Substitutions in an antibody Fv designed against profilin

Target, profilin: MSWQGYVDEQLVGTGNITAAVIIGAADGSTWATSKNWTLKGGEGAGIVALYKNPADSFAKGITAGGVKYMAIKADDRSIYGKKGATGIVVVKTTQCIIIGYYDETKQPGNAAVVCEKLGDYLIENGY

Starting Fv, numbered sequentially along each chain: VH: EVQLVESGGGLVQPKGSLKLSCAASGFTYSNSPMNWVRQAPGKGLEWVARINTKSNSYVTYYADSVKDRFTISRDDSQSMLYLQMNNLKTEDTAMYYCVRQPFDYWGQGTSVTVSS VL: DIQMTQSPASLSASVGETVTITCRASGNVKNNLAWFQQKQGKSPQLLVYNPSFLADGVPSRFSGSGSGTQYSLKINSLQPEDFGSYYCQHPNRSSSTFGGGTKLEIK

All structures and outcomes below were predicted rather than measured, and may not reflect real binding.

1. The first trial combined heavy N31H, heavy P33I and light P91L. Heavy N31 had hydrogen-bonded through its backbone to target Q95, heavy P33 had rested against target G126 and Y127, and light P91 had grazed target E124. The variant's predicted affinity increased, and it replaced the starting design as the reference. Heavy H31 lay against target W31, light L91 met target N125, and heavy I33 kept the proline's contacts while adding a backbone hydrogen bond to target Y127. Replacing proline frees a backbone amide, which may have helped, but no substitution was tested alone.

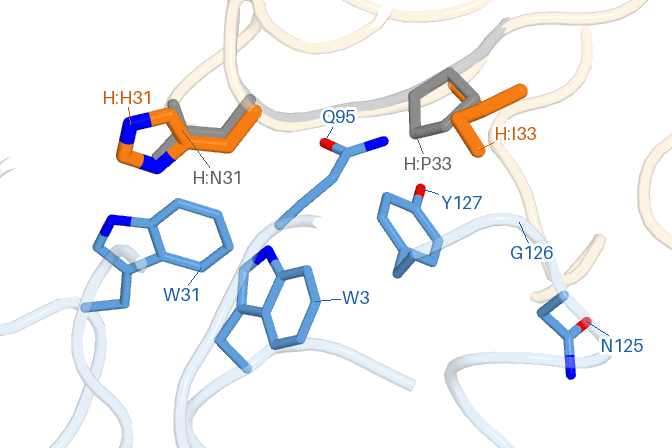
Heavy P33I and N31H, with the old binder laid onto the new pose, showing old side chains in gray, new ones in orange and target W31, Q95, G126 and Y127 in blue. Here and below, any dashes link polar atoms that lie close in one sampled model; the text follows the consensus of the predictions, so the two can differ.

2. Heavy T53L and S55N replaced two CDR-H2 residues that had both hydrogen-bonded to target Q95. The modelled interface was likely better than that of the reference, and both substitutions were carried forward. Heavy L53 packed against target Q95 and Y127, while heavy N55 touched target A26 and bonded to the backbone of target T94. Nonpolar contact with the terminal tyrosine may have outweighed the losses, which included a salt bridge between light K30 and target E124.

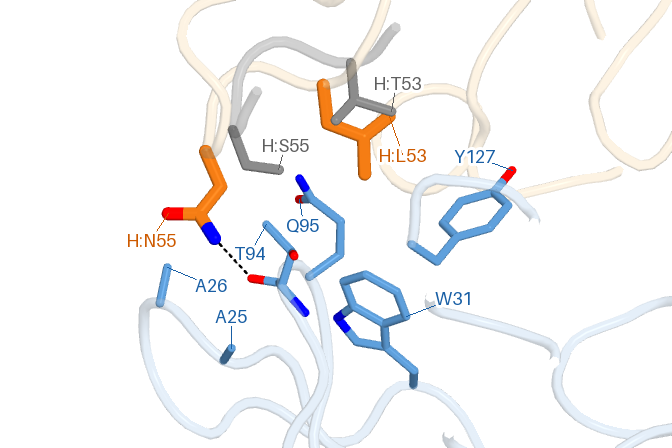
Heavy T53L and S55N with target A26, T94, Q95 and Y127.

3. Light Y49F was paired with light N92G. Light Y49, a framework residue, had hydrogen-bonded to target Q10 and lain against target Y121; light N92 had only brushed target E124. Relative to the reference, the pair was predicted to disfavor complex formation and was dropped. Light F49 contacted target M1 and Y121 but lacked the hydrogen bond, light G92 stayed peripheral, and light R93 gained a salt bridge to target E124. These mixed changes did not clearly explain the result, although glycine may have loosened CDR-L3.

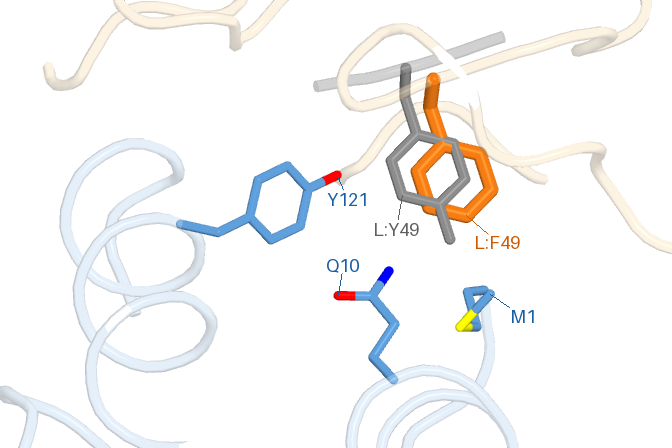
Light Y49F with target M1, Q10 and Y121.

4. Heavy I33P, heavy D104S and light Y49W were made together. Heavy I33 had engaged target G126 and Y127, heavy D104 the backbone of target M1, and light Y49 target Q10 and Y121. Predicted affinity decreased sharply, and the reference was retained. The variant could not be placed reliably on profilin, so contacts offered no explanation. Restoring proline removed a backbone hydrogen-bond donor, one possible cause among several.

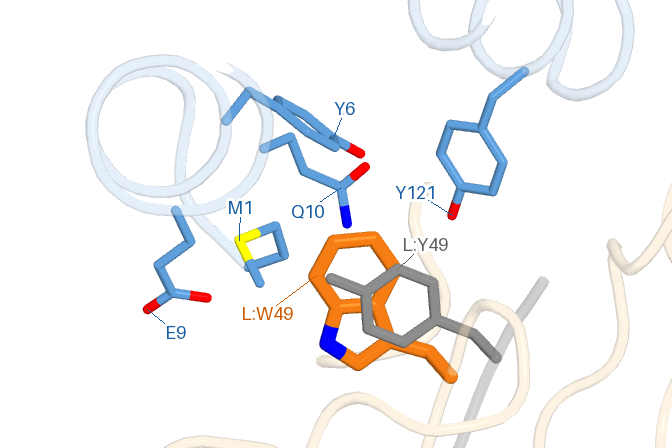
Light Y49W with target M1, Y6, Q10 and Y121.

5. Heavy N52V and light N92S replaced asparagines that had, respectively, hydrogen-bonded to target Q95 and grazed target E124. The computed interface was likely worse than that of the reference, and neither substitution was kept. Heavy V52 made no stable contact, whereas light S92 remained as marginal as its predecessor. The loss of a polar partner for the target in CDR-H2 seemed the likelier cause, though a light-chain effect could not be excluded.

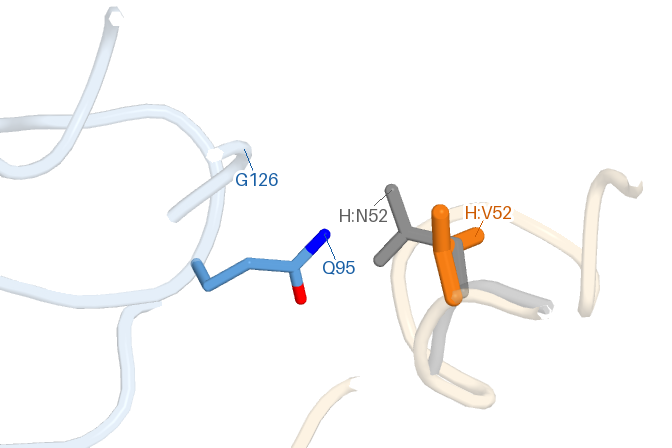
Heavy N52V with target Q95 and G126.

6. Heavy P102L altered a CDR-H3 residue that had only skimmed target Y6, Y121 and N125. In the model, the substitution favored complex formation, and the variant became the reference. Heavy L102 settled against target Y121, N125 and Y127. Neighboring heavy Q101 shifted its hydrogen bonds from target N125 and Y127 to M1 and W3, and heavy N52 bonded to the backbone of target G126. A longer hydrophobic side chain probably filled the space beside the target tyrosines better than the compact proline ring.

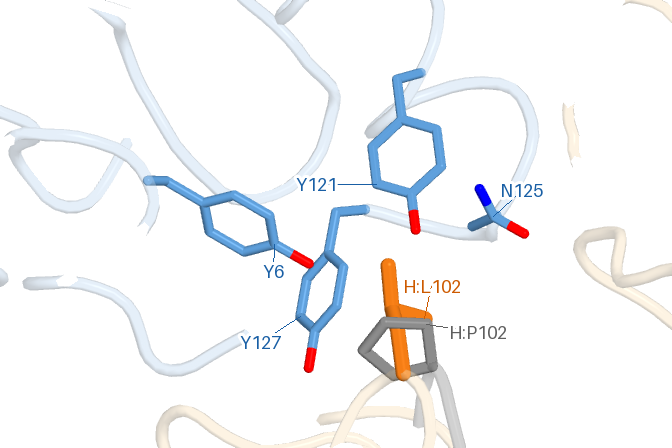
Heavy P102L with target Y6, Y121, N125 and Y127.

7. This trial combined heavy N52W, heavy Q101H and light R93W. Heavy N52 had bonded to target G126, heavy Q101 had engaged target M1, W3 and Y127, and light R93 had contacted target I123, E124 and N125. Expected affinity fell markedly, and the set was discarded. Heavy W52 touched target G126 without a hydrogen bond, and light W93 kept only the backbone bond to target E124. Heavy H101 remained well connected, with bonds to target M1, Y6 and Y127. The bulky tryptophans may have suited the exposed target backbone poorly, but their effects were not isolated.

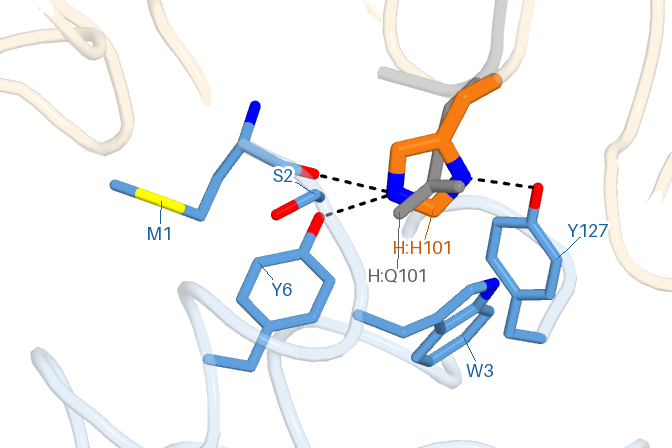
Heavy Q101H with target M1, W3, Y6 and Y127.

8. Light Y49L replaced a tyrosine that by then touched target M1, Y6, Q10 and Y121 and hydrogen-bonded to Q10. The predicted interface was about as good as that of the reference, which stayed in place. Light L49 retained only the packing against target M1 and Y121. Hydrophobic contact therefore appeared sufficient in this background, without the ring or its hydroxyl.

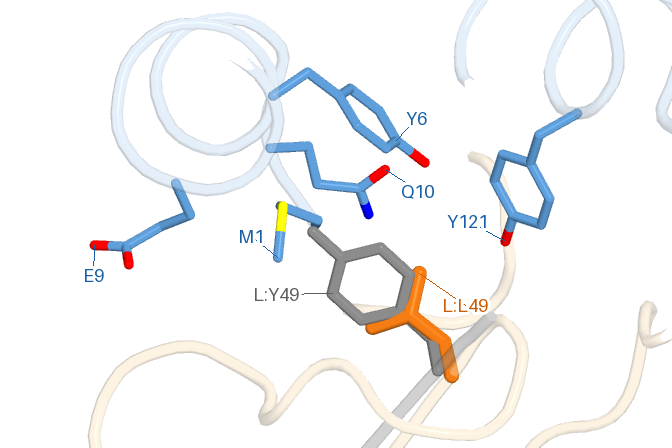
Light Y49L with target M1, Y6, Q10 and Y121.

9. Light F53Q changed a CDR-L2 residue that had rested against target Q10. Modelled complex formation seemed essentially unaffected, and the substitution was not adopted. Light Q53 kept that contact and added a hydrogen bond to the same residue, while light Y49 lost its packing there. The gain and loss may have offset each other.

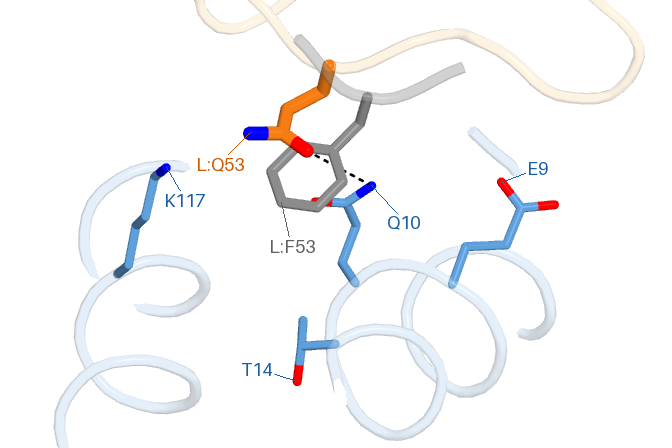
Light F53Q with target E9, Q10, T14 and K117.

10. Heavy L53I accompanied heavy D104L. The leucine had covered target Q95 and Y127; the aspartate had touched target M1 and bonded to the backbone of target S2. The variant's computed affinity decreased greatly, leaving the reference unchanged. Heavy I53 reached only target Q95, heavy L104 had no persistent contact, and heavy H31 and N52 lost hydrogen bonds. Despite new contacts from heavy Q101 and L102, the pair plausibly loosened the hold on both target termini.

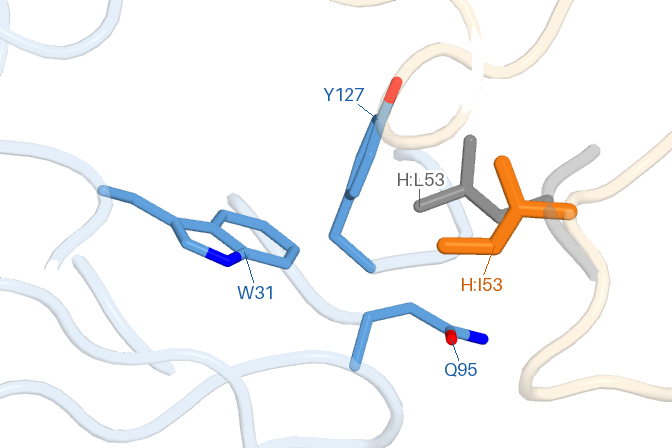
Heavy L53I with target W31, Q95 and Y127.

11. Heavy I33V, heavy R100F and light F53L were introduced together. Heavy I33 had packed against target G126 and Y127, heavy R100 had scarcely reached target S2, and light F53 had met target Q10. The modelled interface was likely much worse than that of the reference, and none was retained. Heavy V33 held target Y127 but lost G126, heavy F100 lay against target S2, and light L53 still met target Q10. Heavy L53 also lost contact with target Y127. Thinner packing around the target's C-terminus may have contributed, as may a change in CDR-H3 shape without the arginine.

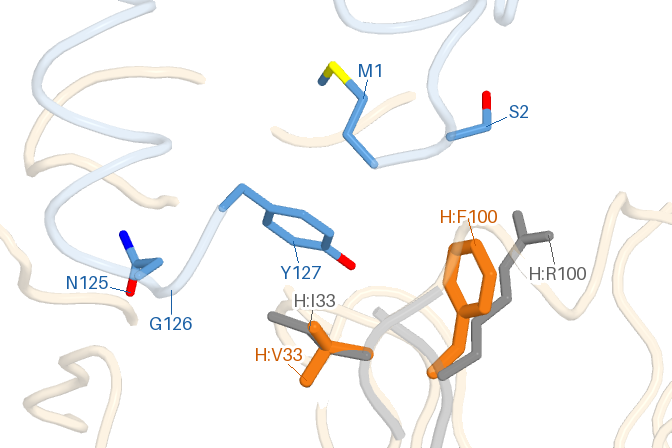
Heavy I33V and R100F with target M1, S2, G126 and Y127.

12. Heavy N52S and Q101Y replaced amide side chains that had hydrogen-bonded to target G126 and to target M1 and W3, respectively. The pair was predicted to strongly disfavor complex formation and was set aside. No dependable model of the complex emerged, so the cause remained uncertain. Serine may have been too short to reach its partner, or tyrosine too large to fit between the target termini.

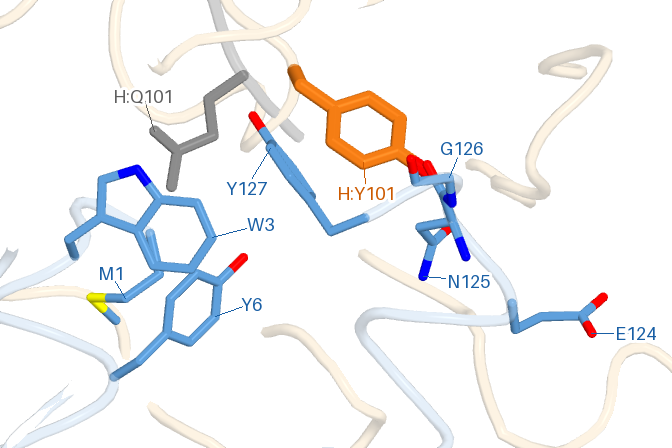
Heavy Q101Y, with the variant laid onto the earlier design's pose, beside target M1, W3, Y6 and Y127.

13. Heavy S32G was combined with heavy D104S. The serine had brushed target Y127, and the aspartate had engaged target M1 and S2. Predicted affinity decreased, and the reference stood. Heavy G32 remained marginal, and heavy S104 bonded to the backbone of target M1. Heavy Q101 lost its bonds to target M1 and W3, turning to N125. A looser hold on the target's N-terminus was a plausible cause, though either substitution could have produced it.

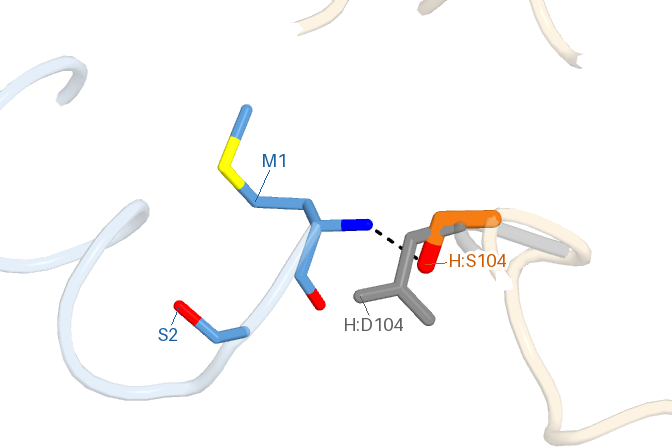
Heavy D104S with target M1 and S2.

14. Heavy N55D, heavy L102M and light A55T were tested together. Heavy N55 had bonded to the backbone of target T94, heavy L102 had lain against target Y121, N125 and Y127, and light A55 had grazed target M1. The computed interface was roughly equal to that of the reference, which was kept. Heavy M102 preserved the leucine's contacts and added target Y6. Heavy D55 only skimmed target A26 and Q95, and light T55 made no lasting contact. Methionine apparently served the same hydrophobic role as leucine, although opposing effects could have cancelled.

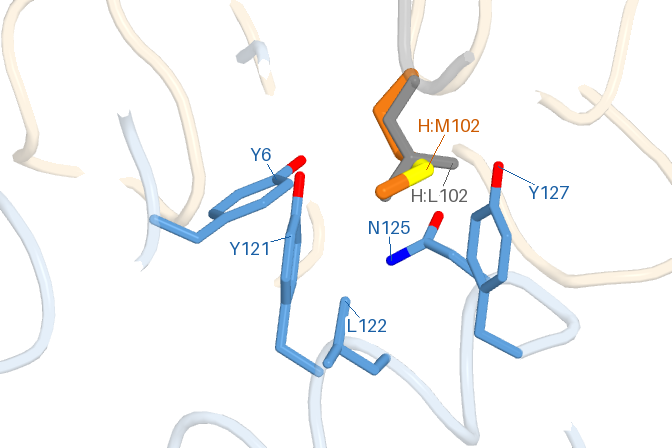
Heavy L102M with target Y6, Y121, N125 and Y127.

The best design was that of trial 6, carrying heavy N31H, P33I, T53L, S55N and P102L with light P91L. Its interface was modelled with confidence and predicted to be far better than that of the starting design.

Final Fv: VH: EVQLVESGGGLVQPKGSLKLSCAASGFTYSHSIMNWVRQAPGKGLEWVARINLKNNSYVTYYADSVKDRFTISRDDSQSMLYLQMNNLKTEDTAMYYCVRQLFDYWGQGTSVTVSS VL: DIQMTQSPASLSASVGETVTITCRASGNVKNNLAWFQQKQGKSPQLLVYNPSFLADGVPSRFSGSGSGTQYSLKINSLQPEDFGSYYCQHLNRSSSTFGGGTKLEIK

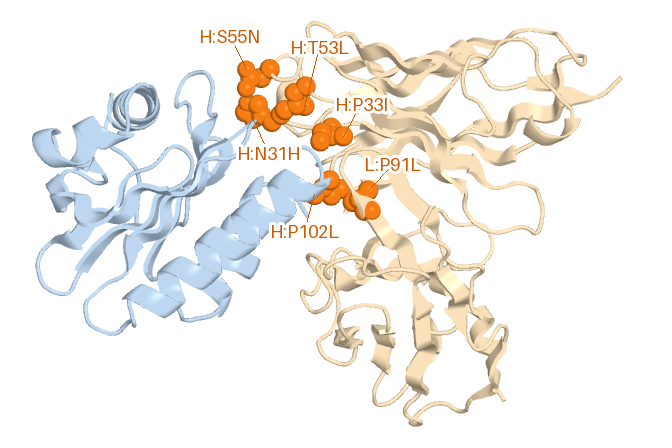
The final complex, with profilin in pale blue, the Fv in pale orange and side chains that differ from the start as orange spheres.

Overall, the predictions favored a binder that held both termini of profilin. Around target Y121 and N125 to Y127, they favored sizeable aliphatic side chains: isoleucine at heavy 33 and leucine at heavy 53, heavy 102 and light 91. Only the benefit at heavy 102 was isolated, and methionine also appeared acceptable there. Polar residues complemented this packing, with heavy N52 and light R93 bonding to the target's C-terminal backbone, heavy Q101 and D104 to target M1 through W3, and heavy H31 to target W3 and W31. The light-chain edge near target Q10 was more permissive, accepting tyrosine or leucine at light 49 and phenylalanine or glutamine at light 53. The predictions argued against proline at heavy 102 and, on the evidence of combined substitutions only, against smaller residues at heavy 33 or replacement of heavy N52, Q101 or D104.